Stepwise substitutions in a minibinder against a DUF3598 domain-containing protein

The target was a DUF3598 domain-containing protein from Pseudomonadota.

Target sequence: MNPIKQFMPALLRHNGIWEGIYHLVDAEGKTLDRHHSCIEVRFPESGSYHYTQKNYFWWGDGRDTHGEYPGVCRDGVLYWDNELIRGKAWSVDELSTVLTWQRHDTPDAYLYELIVINQTNDQRSRTWHWFRDGVIYQRTLIEESKISD

Starting binder sequence: DEEDPNETPEEKRMRRFLRRARARYLRYLLRENGYTGDLESMSLEELRALYKEVTGVSISDDSTVSAYP

Backbone model:
């Protein structure tokens, strides 16, 4: 049984395939980077992971990247702890989720993320606040639309 | 879509996701380069070949792994 259905049911709104744009800005609001995203979010019925997320990103100059971010729900909190990232997420209300997490490739930074989904589950905004030594120094601004379930 | 017999179910799902995502990317690039024909019926291989024909540029089959969820 996937515990997200019982203990984090608001996350189920995010199931599906999302397309969007990631916009990285510095503390003064200057654009540092922008790229496209395709993200698949699923909630497996069996196995050791309760949440899966597959990302494909591309830039206008032809660069692209991909990743996979499986998570485990425990005591109403979704956790990631793998070779790429470490972090956790919890629901604030039926539409809002907060994450704190860290990338292993950027060990001097930690991130706070807010995700807000709309009532019909087909639009969401995500904001990453990047902190170093307790001071915010950049943000990633993400707008996404669900393109299929 | 060539299957590797040693591929795990998880690896197969990732490969299928990546194939779909790369096809969407190529359609985007083709439209940005002025192509107006039907792209939705084309396979990933056909899209890659069309992109090379239209622009003279080959897009790599591989992307890098990112810690950027």
């Amino acid at each position: 049984m996937n515990p997200i259905k019982q203990f984090m049911p608001a996350l189920l709104r995010h199931n599906g395939i999302w397309e969007g744009i990631y916009h990285l800005v510095d503390a003064e609001g200057k654009t540092l980077d922008r790229h496209h995203s395709c993200i698949e979010v699923r909630f497996p019925e069996s196995g050791s992971y309760h949440y899966t997320q597959k990302n494909y990103f591309w830039w206008g100059d032809g660069r692209d990247t991909h990743g996979e971010y499986p998570g485990v729900c425990r005591d109403g909190v979704l956790y990631w702890d793998n070779e790429l990232i470490r972090g956790k997420a919890w629901s604030v209300d039926e539409l809002s989720t907060v994450l704190t997490w860290q990338r292993h490739d950027t060990p001097d930074a930690y991130l706070y993320e807010l995700i807000v989904i709309n009532q019909t589950n087909d639009q969401r905004s995500r904001t990453w606040h990047w902190f170093r030594d307790g001071v915010i120094y950049q943000r990633t601004l993400i707008e996404e639309s669900k393109i299929s379930d | 879509d060539e299957e590797d017999p040693n591929e795990t179910p998880e690896e197969k799902r990732m490969r299928r996701f990546l194939r779909r995502a790369r096809a969407r990317y190529l359609r985007y690039l083709l439209r940005e380069n002025g192509y107006t024909g039907d792209l939705e019926s084309m396979s990933l291989e056909e899209l890659r070949a069309l992109y090379k024909e239209v622009t003279g540029v080959s897009i790599s089959d591989d992307s890098t792994v990112s810690a950027y969820p």

All structures and outcomes described here came from computation, and none was measured by experiment.

In the first step, the variant carrying A67I and P69D was predicted to bind more weakly than the reference, meaning the best design so far, here the starting binder. Binder A67 had rested on target L84, and the terminal P69 against target Y69, I85 and W101. The variant could not be placed reliably, so its new contacts were unknown. A carboxylate plausibly suited those hydrophobic neighbors poorly, although the two substitutions were not separated.

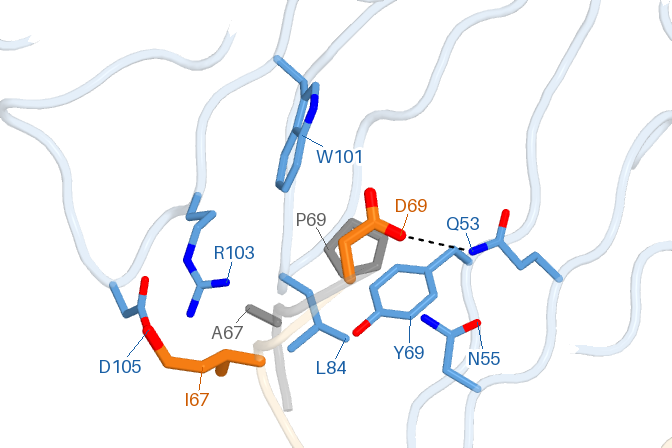
P69D and A67I near target Y69, L84, W101 and R103, with old side chains in gray, new ones in orange and target residues in blue. Here and below, any dashes link polar atoms that lie close in one sampled model; a bond that most other predictions lack is treated as absent in the text.

Per the model, I59Y probably impaired recognition of the target. Binder I59, a loop residue, had made no persistent target contact, and the variant's position was uncertain. The contacts did not explain the loss.

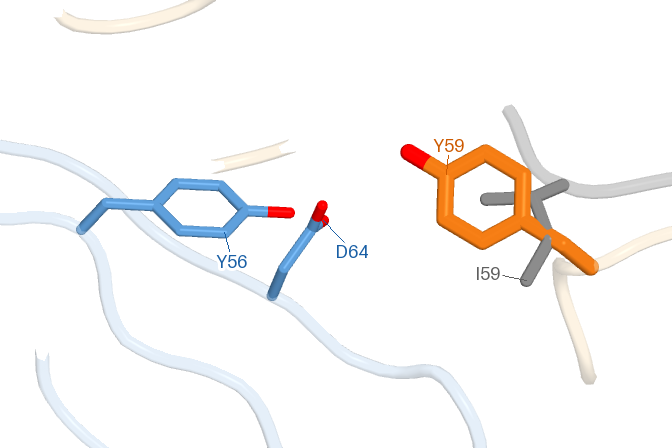
I59Y with target Y56 and D64.

The next step tried S63E, and predicted binding dropped. Binder loop residue S63 had lain against target D64 and T65 and hydrogen-bonded to H66. No dependable complex emerged, but glutamate may have been too long to keep that bond, and it would have brought negative charge close to target D64.

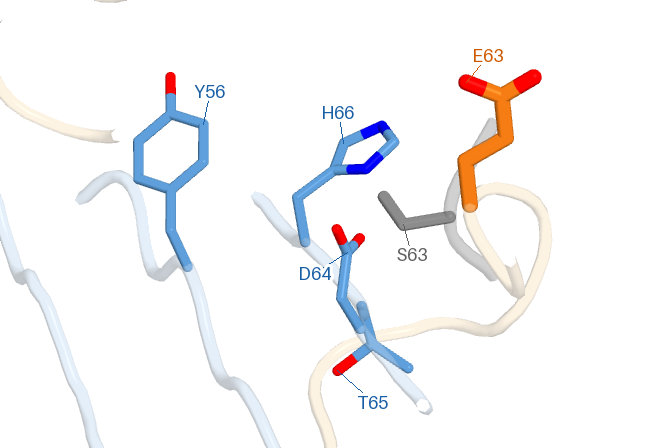
S63E with target D64, T65 and H66.

When the binder took on A21I and A67F, the computed result was a loss of binding. A21, in the binder's first helix, had sat against target C38 and Y56, while A67 touched target L84 and hydrogen-bonded to R103 through the backbone. Either larger side chain could have crowded a close fit, though the model left the variant's placement unresolved.

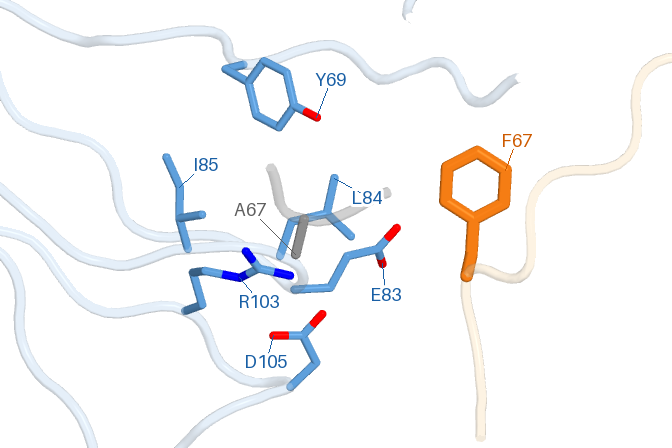
A67F with target L84, I85 and R103.

The binder carrying F17Y, L18N and R24M underperformed the reference in predicted binding. Binder F17 had covered a patch of target strands at C38, E40, K54, N55 and Y56, L18 had touched target H66, and R24 had formed a salt bridge with target E19. The variant had no trustworthy placement. It made two hydrophobic side chains more polar and removed the bridging charge, any of which might have mattered.

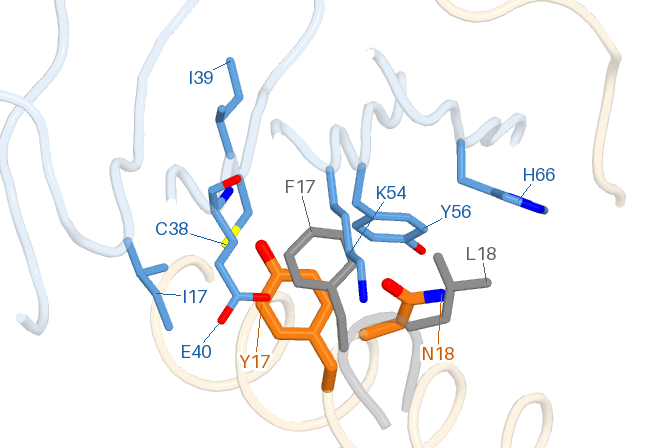
F17Y and L18N with target C38, E40, K54, Y56 and H66.

With R20K, Y28S and S63N, computed affinity decreased relative to the reference. Binder R20 had paired with target E40, Y28 had leaned on and hydrogen-bonded to target H36, and S63 had bonded to target H66. Lysine kept the charge, whereas serine gave up a whole aromatic ring. With the variant's orientation in doubt, no single cause could be assigned.

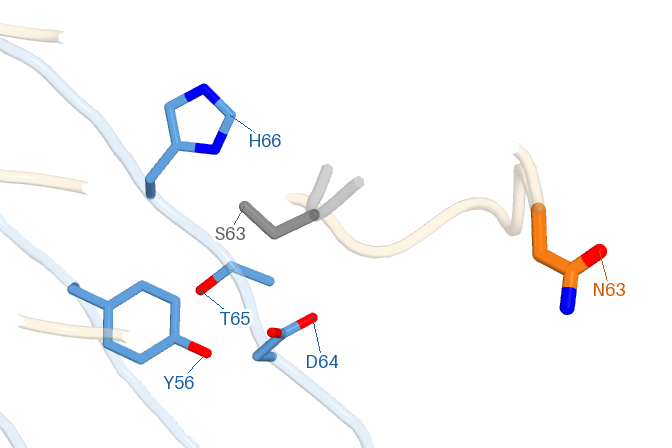
S63N with target D64, T65 and H66.

The M14Q and F17Q variant was expected to bind more weakly than the reference. Binder M14 had lain against target K54 and H66, one helical turn from F17. The model found no convincing arrangement, perhaps because polar amides were poor replacements for neighboring side chains that buried nonpolar surface.

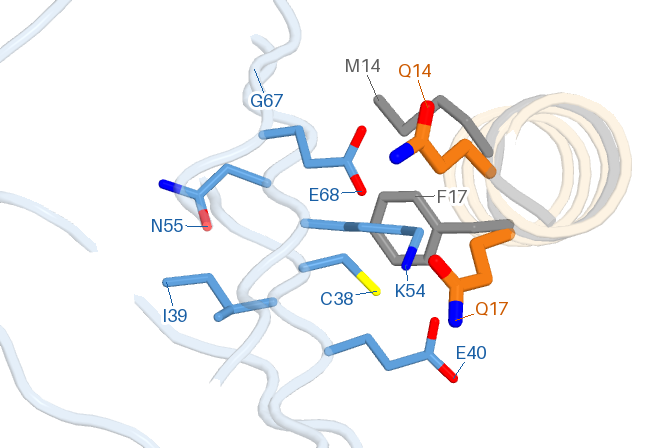
F17Q and M14Q with target C38, E40, K54 and E68.

According to the model, F17D, R22F and S63H together probably impaired recognition. Binder R22 had rested on target Y56, which F17 also touched, and S63 had bonded to target H66. New contacts could not be established. One plausible liability was aspartate at position 17, which replaced a broad ring with a negative charge near target E40.

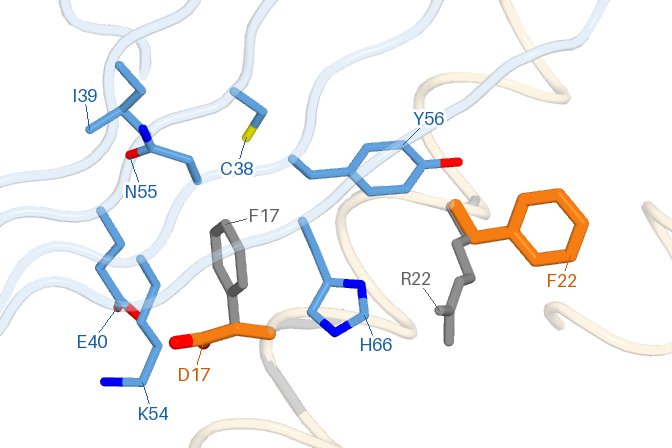
F17D and R22F with target C38, E40, K54 and Y56.

R22S, S66I and Y68K were tried next, and modelled binding fell. Besides the contact of binder R22 with target Y56, the reference had backbone hydrogen bonds from S66 to target H66 and Y69. Binder Y68 had nestled among target Y22, H35, F57, R103, W128 and W130. The variant was not docked with any certainty, but lysine seemed a poor match for a largely aromatic pocket that already held an arginine.

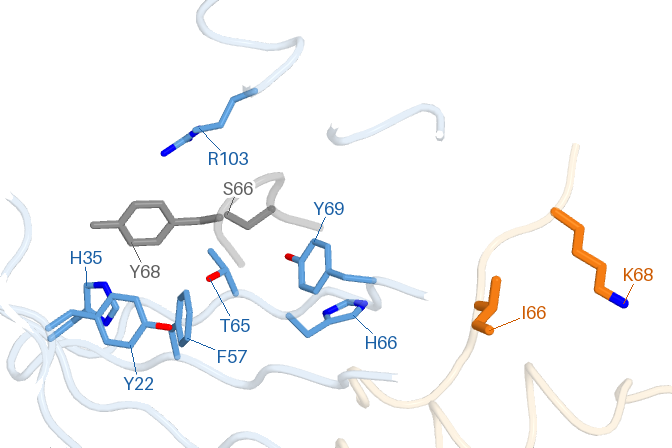
Y68K and S66I with target Y22, H35, F57, H66 and R103.

Introducing F17G, R24I and P69N led to a predicted loss of binding. The substitutions removed the ring over target C38 and Y56, the charge facing target E19 and the proline beside target I85 and W101. No reliable structure of the complex resulted. Lost hydrophobic contact was a reasonable explanation, and glycine may also have loosened the helix.

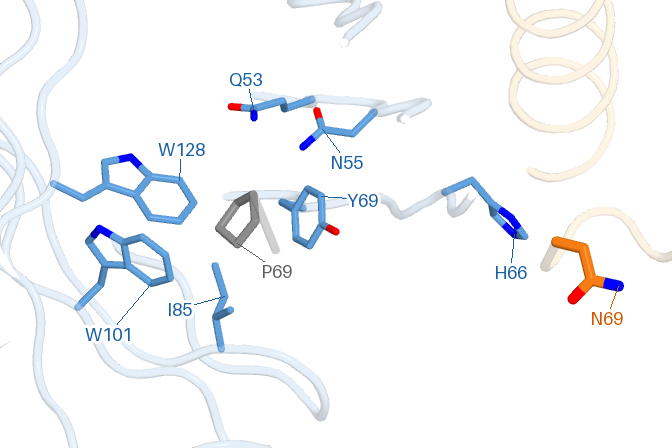
P69N with target Y69, I85, W101 and W128.

The binder bearing R22F and D62H fell short of the reference in computed binding. Binder R22 had contacted target Y56, while loop residue D62 only grazed target D64. The variant's placement was doubtful, and these sparse contacts offered no clear explanation.

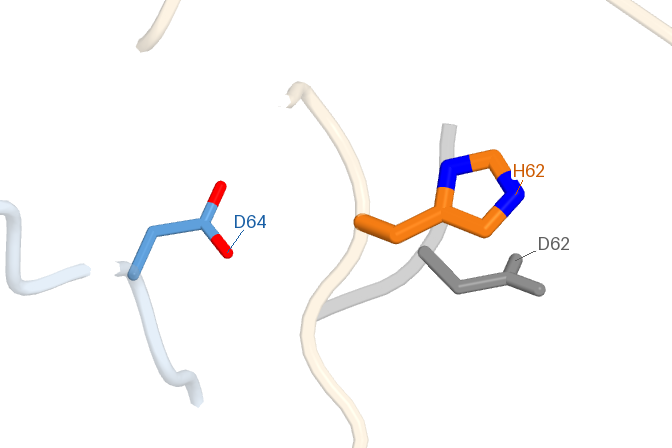
D62H with target D64.

With Y25M, predicted affinity increased greatly, and this variant became the reference. Like the tyrosine before it, binder M25 lay against target Y56 and W58, but binder Y28 and L29 now reached W58 as well. The slimmer, flexible methionine may have let the helix settle more closely around that tryptophan. The gain came despite the loss of hydrogen bonds from binder Y28 to target H36 and from the T64 backbone to target H66.

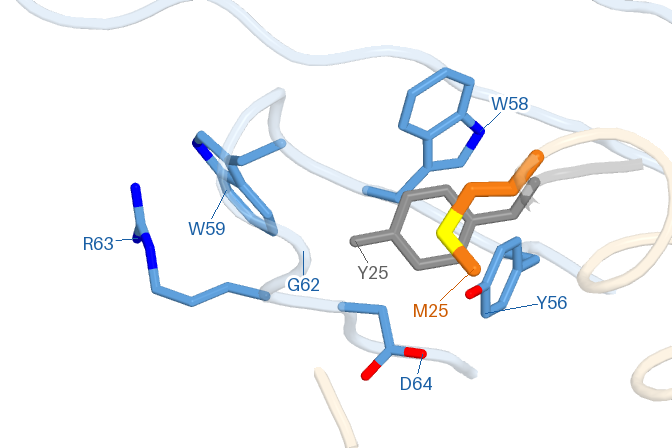
Y25M with target Y56, W58 and D64.

The F17M, R22K and D62E variant was predicted to bind far more weakly than the new reference. There, binder R22 both touched target Y56 and formed a salt bridge with D64, which binder D62 merely brushed. Although charge and hydrophobicity were conserved, the variant could not be positioned reliably. This suggested that shape mattered, perhaps the flat ring of F17 or the guanidinium group of R22.

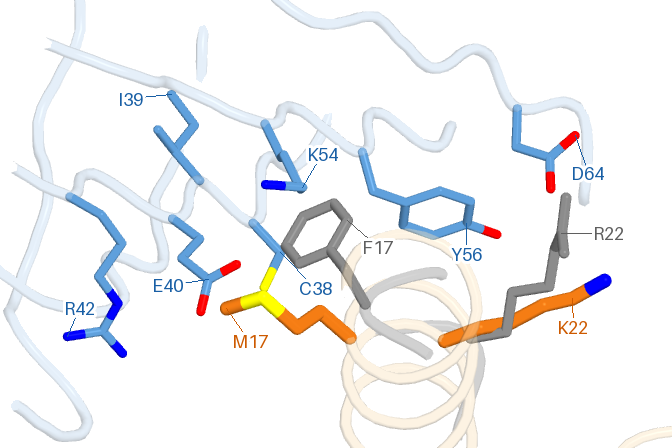
F17M and R22K with target C38, E40, Y56 and D64.

Per the model, R24V, I59Y and A67P probably enhanced recognition, and all three were carried forward. Binder V24 gave up the salt bridge to target E19 but lay against E19, C38 and I147. Binder Y59 touched target G62 and hydrogen-bonded to its backbone, where isoleucine had scarcely reached. Binder P67 rested on target L84 and R103 without the former backbone hydrogen bond, and may have stiffened the tail. No substitution could be credited individually. I59Y alone had been unfavorable in the starting design, so its effect may have depended on the surrounding sequence.

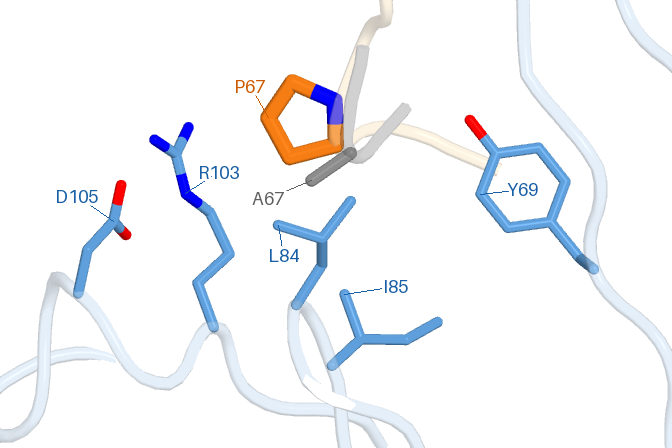
A67P with target L84, R103 and D105.

A further step tried F17K, S63P and T64L, and predicted binding dropped sharply. Binder F17 had spanned the target patch around C38 and Y56, S63 had hydrogen-bonded to target H66, and T64 had paired backbone to backbone with target D64 and H66. The resulting complex was too uncertain to interpret. Proline, lacking both a hydroxyl and an amide hydrogen, could have disrupted this strand-like pairing, while lysine put a positive charge near target K54.

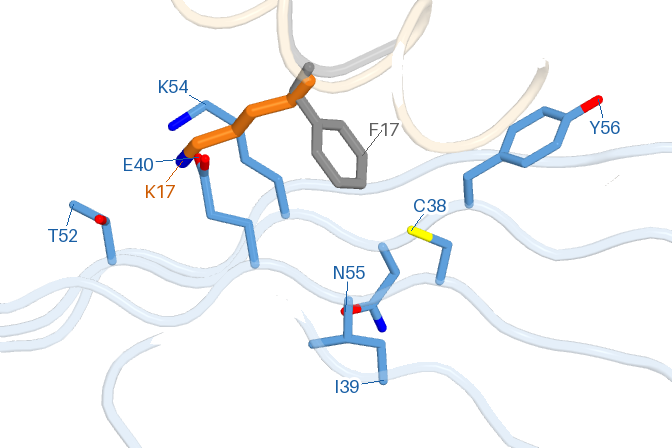
F17K with target C38, E40, K54 and Y56.

When the binder took on A21M, R22K and S66N, the modelled result was a large loss of binding. Binder A21 and R22 had flanked target Y56, and S66 had lain on target T65 while bonding through its backbone to H66 and Y69. The model did not settle on a placement. As with the earlier isoleucines at positions 21 and 66, larger side chains may have lacked room.

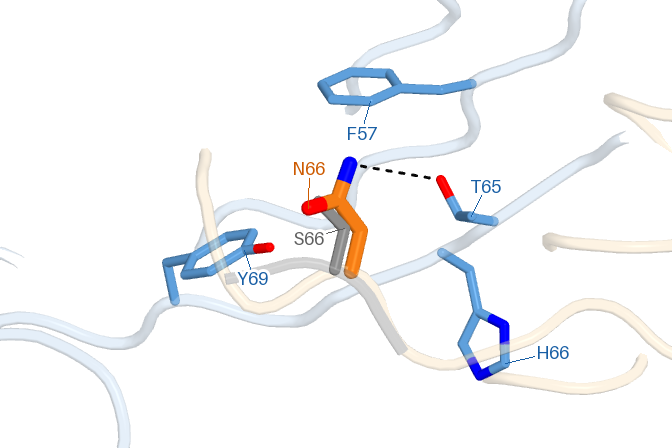
S66N with target F57, T65, H66 and Y69.

The binder carrying L29F roughly matched the reference in predicted binding, and the substitution was not kept. Binder F29 lay against target W58 and G60, which leucine had only skimmed, but binder Y59 no longer rested on target G62. The two changes may have offset each other.

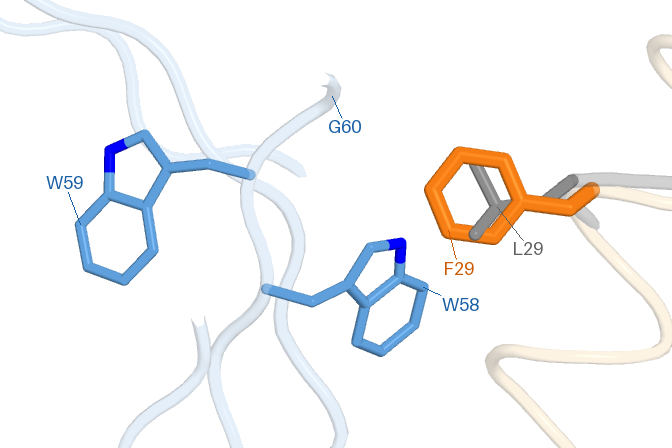
L29F with target W58, W59 and G60.

With R20F and V65I, computed affinity increased, and the pair entered the reference. Binder R20, by then hydrogen-bonded to target S148, gave way to a phenylalanine lying on target I17, C38 and I147, a hydrophobic surface well suited to a ring. Binder I65 made fuller contact with target H66 than valine had. Elsewhere, binder S66 shifted from target T65 to F57, Y68 gained a hydrogen bond to target H35, V24 left target C38, and E10 approached the like-charged target E68. Added nonpolar contact probably drove the gain, though neither substitution was tested alone.

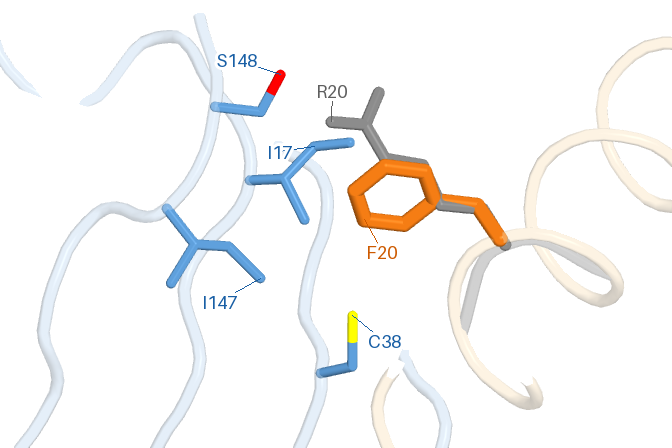
R20F with target I17, C38, I147 and S148.

The F17I and F20M variant was expected to bind far more weakly than the reference. Both binder phenylalanines had touched target C38, with F17 extending toward Y56 and F20 toward I17 and I147. The variant lacked a credible placement, suggesting that aliphatic side chains could not replace both rings at once.

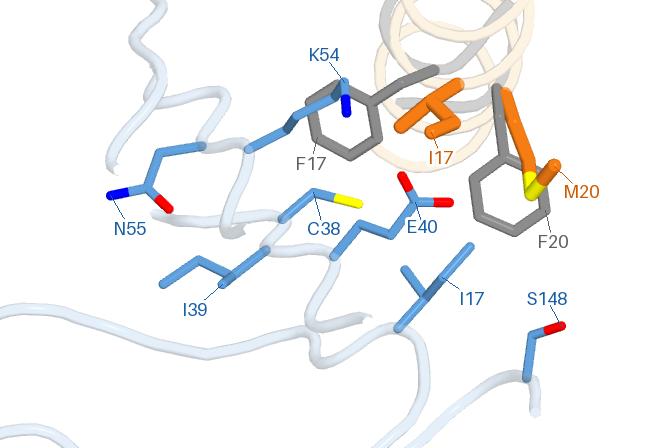
F17I and F20M with target I17, C38, E40 and K54.

The best design overall combined R20F, R24V, Y25M, I59Y, V65I and A67P. It was predicted to bind far better than the starting binder, and its interface was modelled with confidence.

Final binder sequence: DEEDPNETPEEKRMRRFLRFARAVMLRYLLRENGYTGDLESMSLEELRALYKEVTGVSYSDDSTISPYP

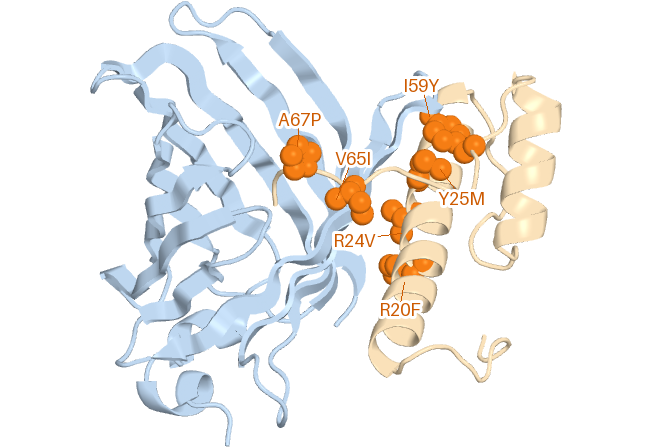
The final complex, with the target in pale blue, the binder in pale orange and side chains that differ from the start as orange spheres.

Overall, the predictions favored a binder that laid a hydrophobic helix face across the target's strands. This face had phenylalanines at positions 17 and 20 around target C38, a small A21 against target Y56, valine at 24 beside target I147, and methionine at 25 on target Y56 and W58. Y25M was the only gain traced to a single substitution. The favored tail kept serines at 63 and 66 and backbone hydrogen bonds to target D64, H66 and Y69. It ended with proline at 67, tyrosine at 68 in the aromatic pocket, and proline at 69 against target I85 and W101.

The predictions argued against glutamate at binder position 63. Replacing F17 or R22, enlarging A21 or S66, and placing lysine at 68 or polar residues at 69 also appeared unfavorable, although these were tested only in combinations. The starting salt bridges from positions 20 and 24 were dispensable in the model, which appeared to favor well-fitted nonpolar contact there.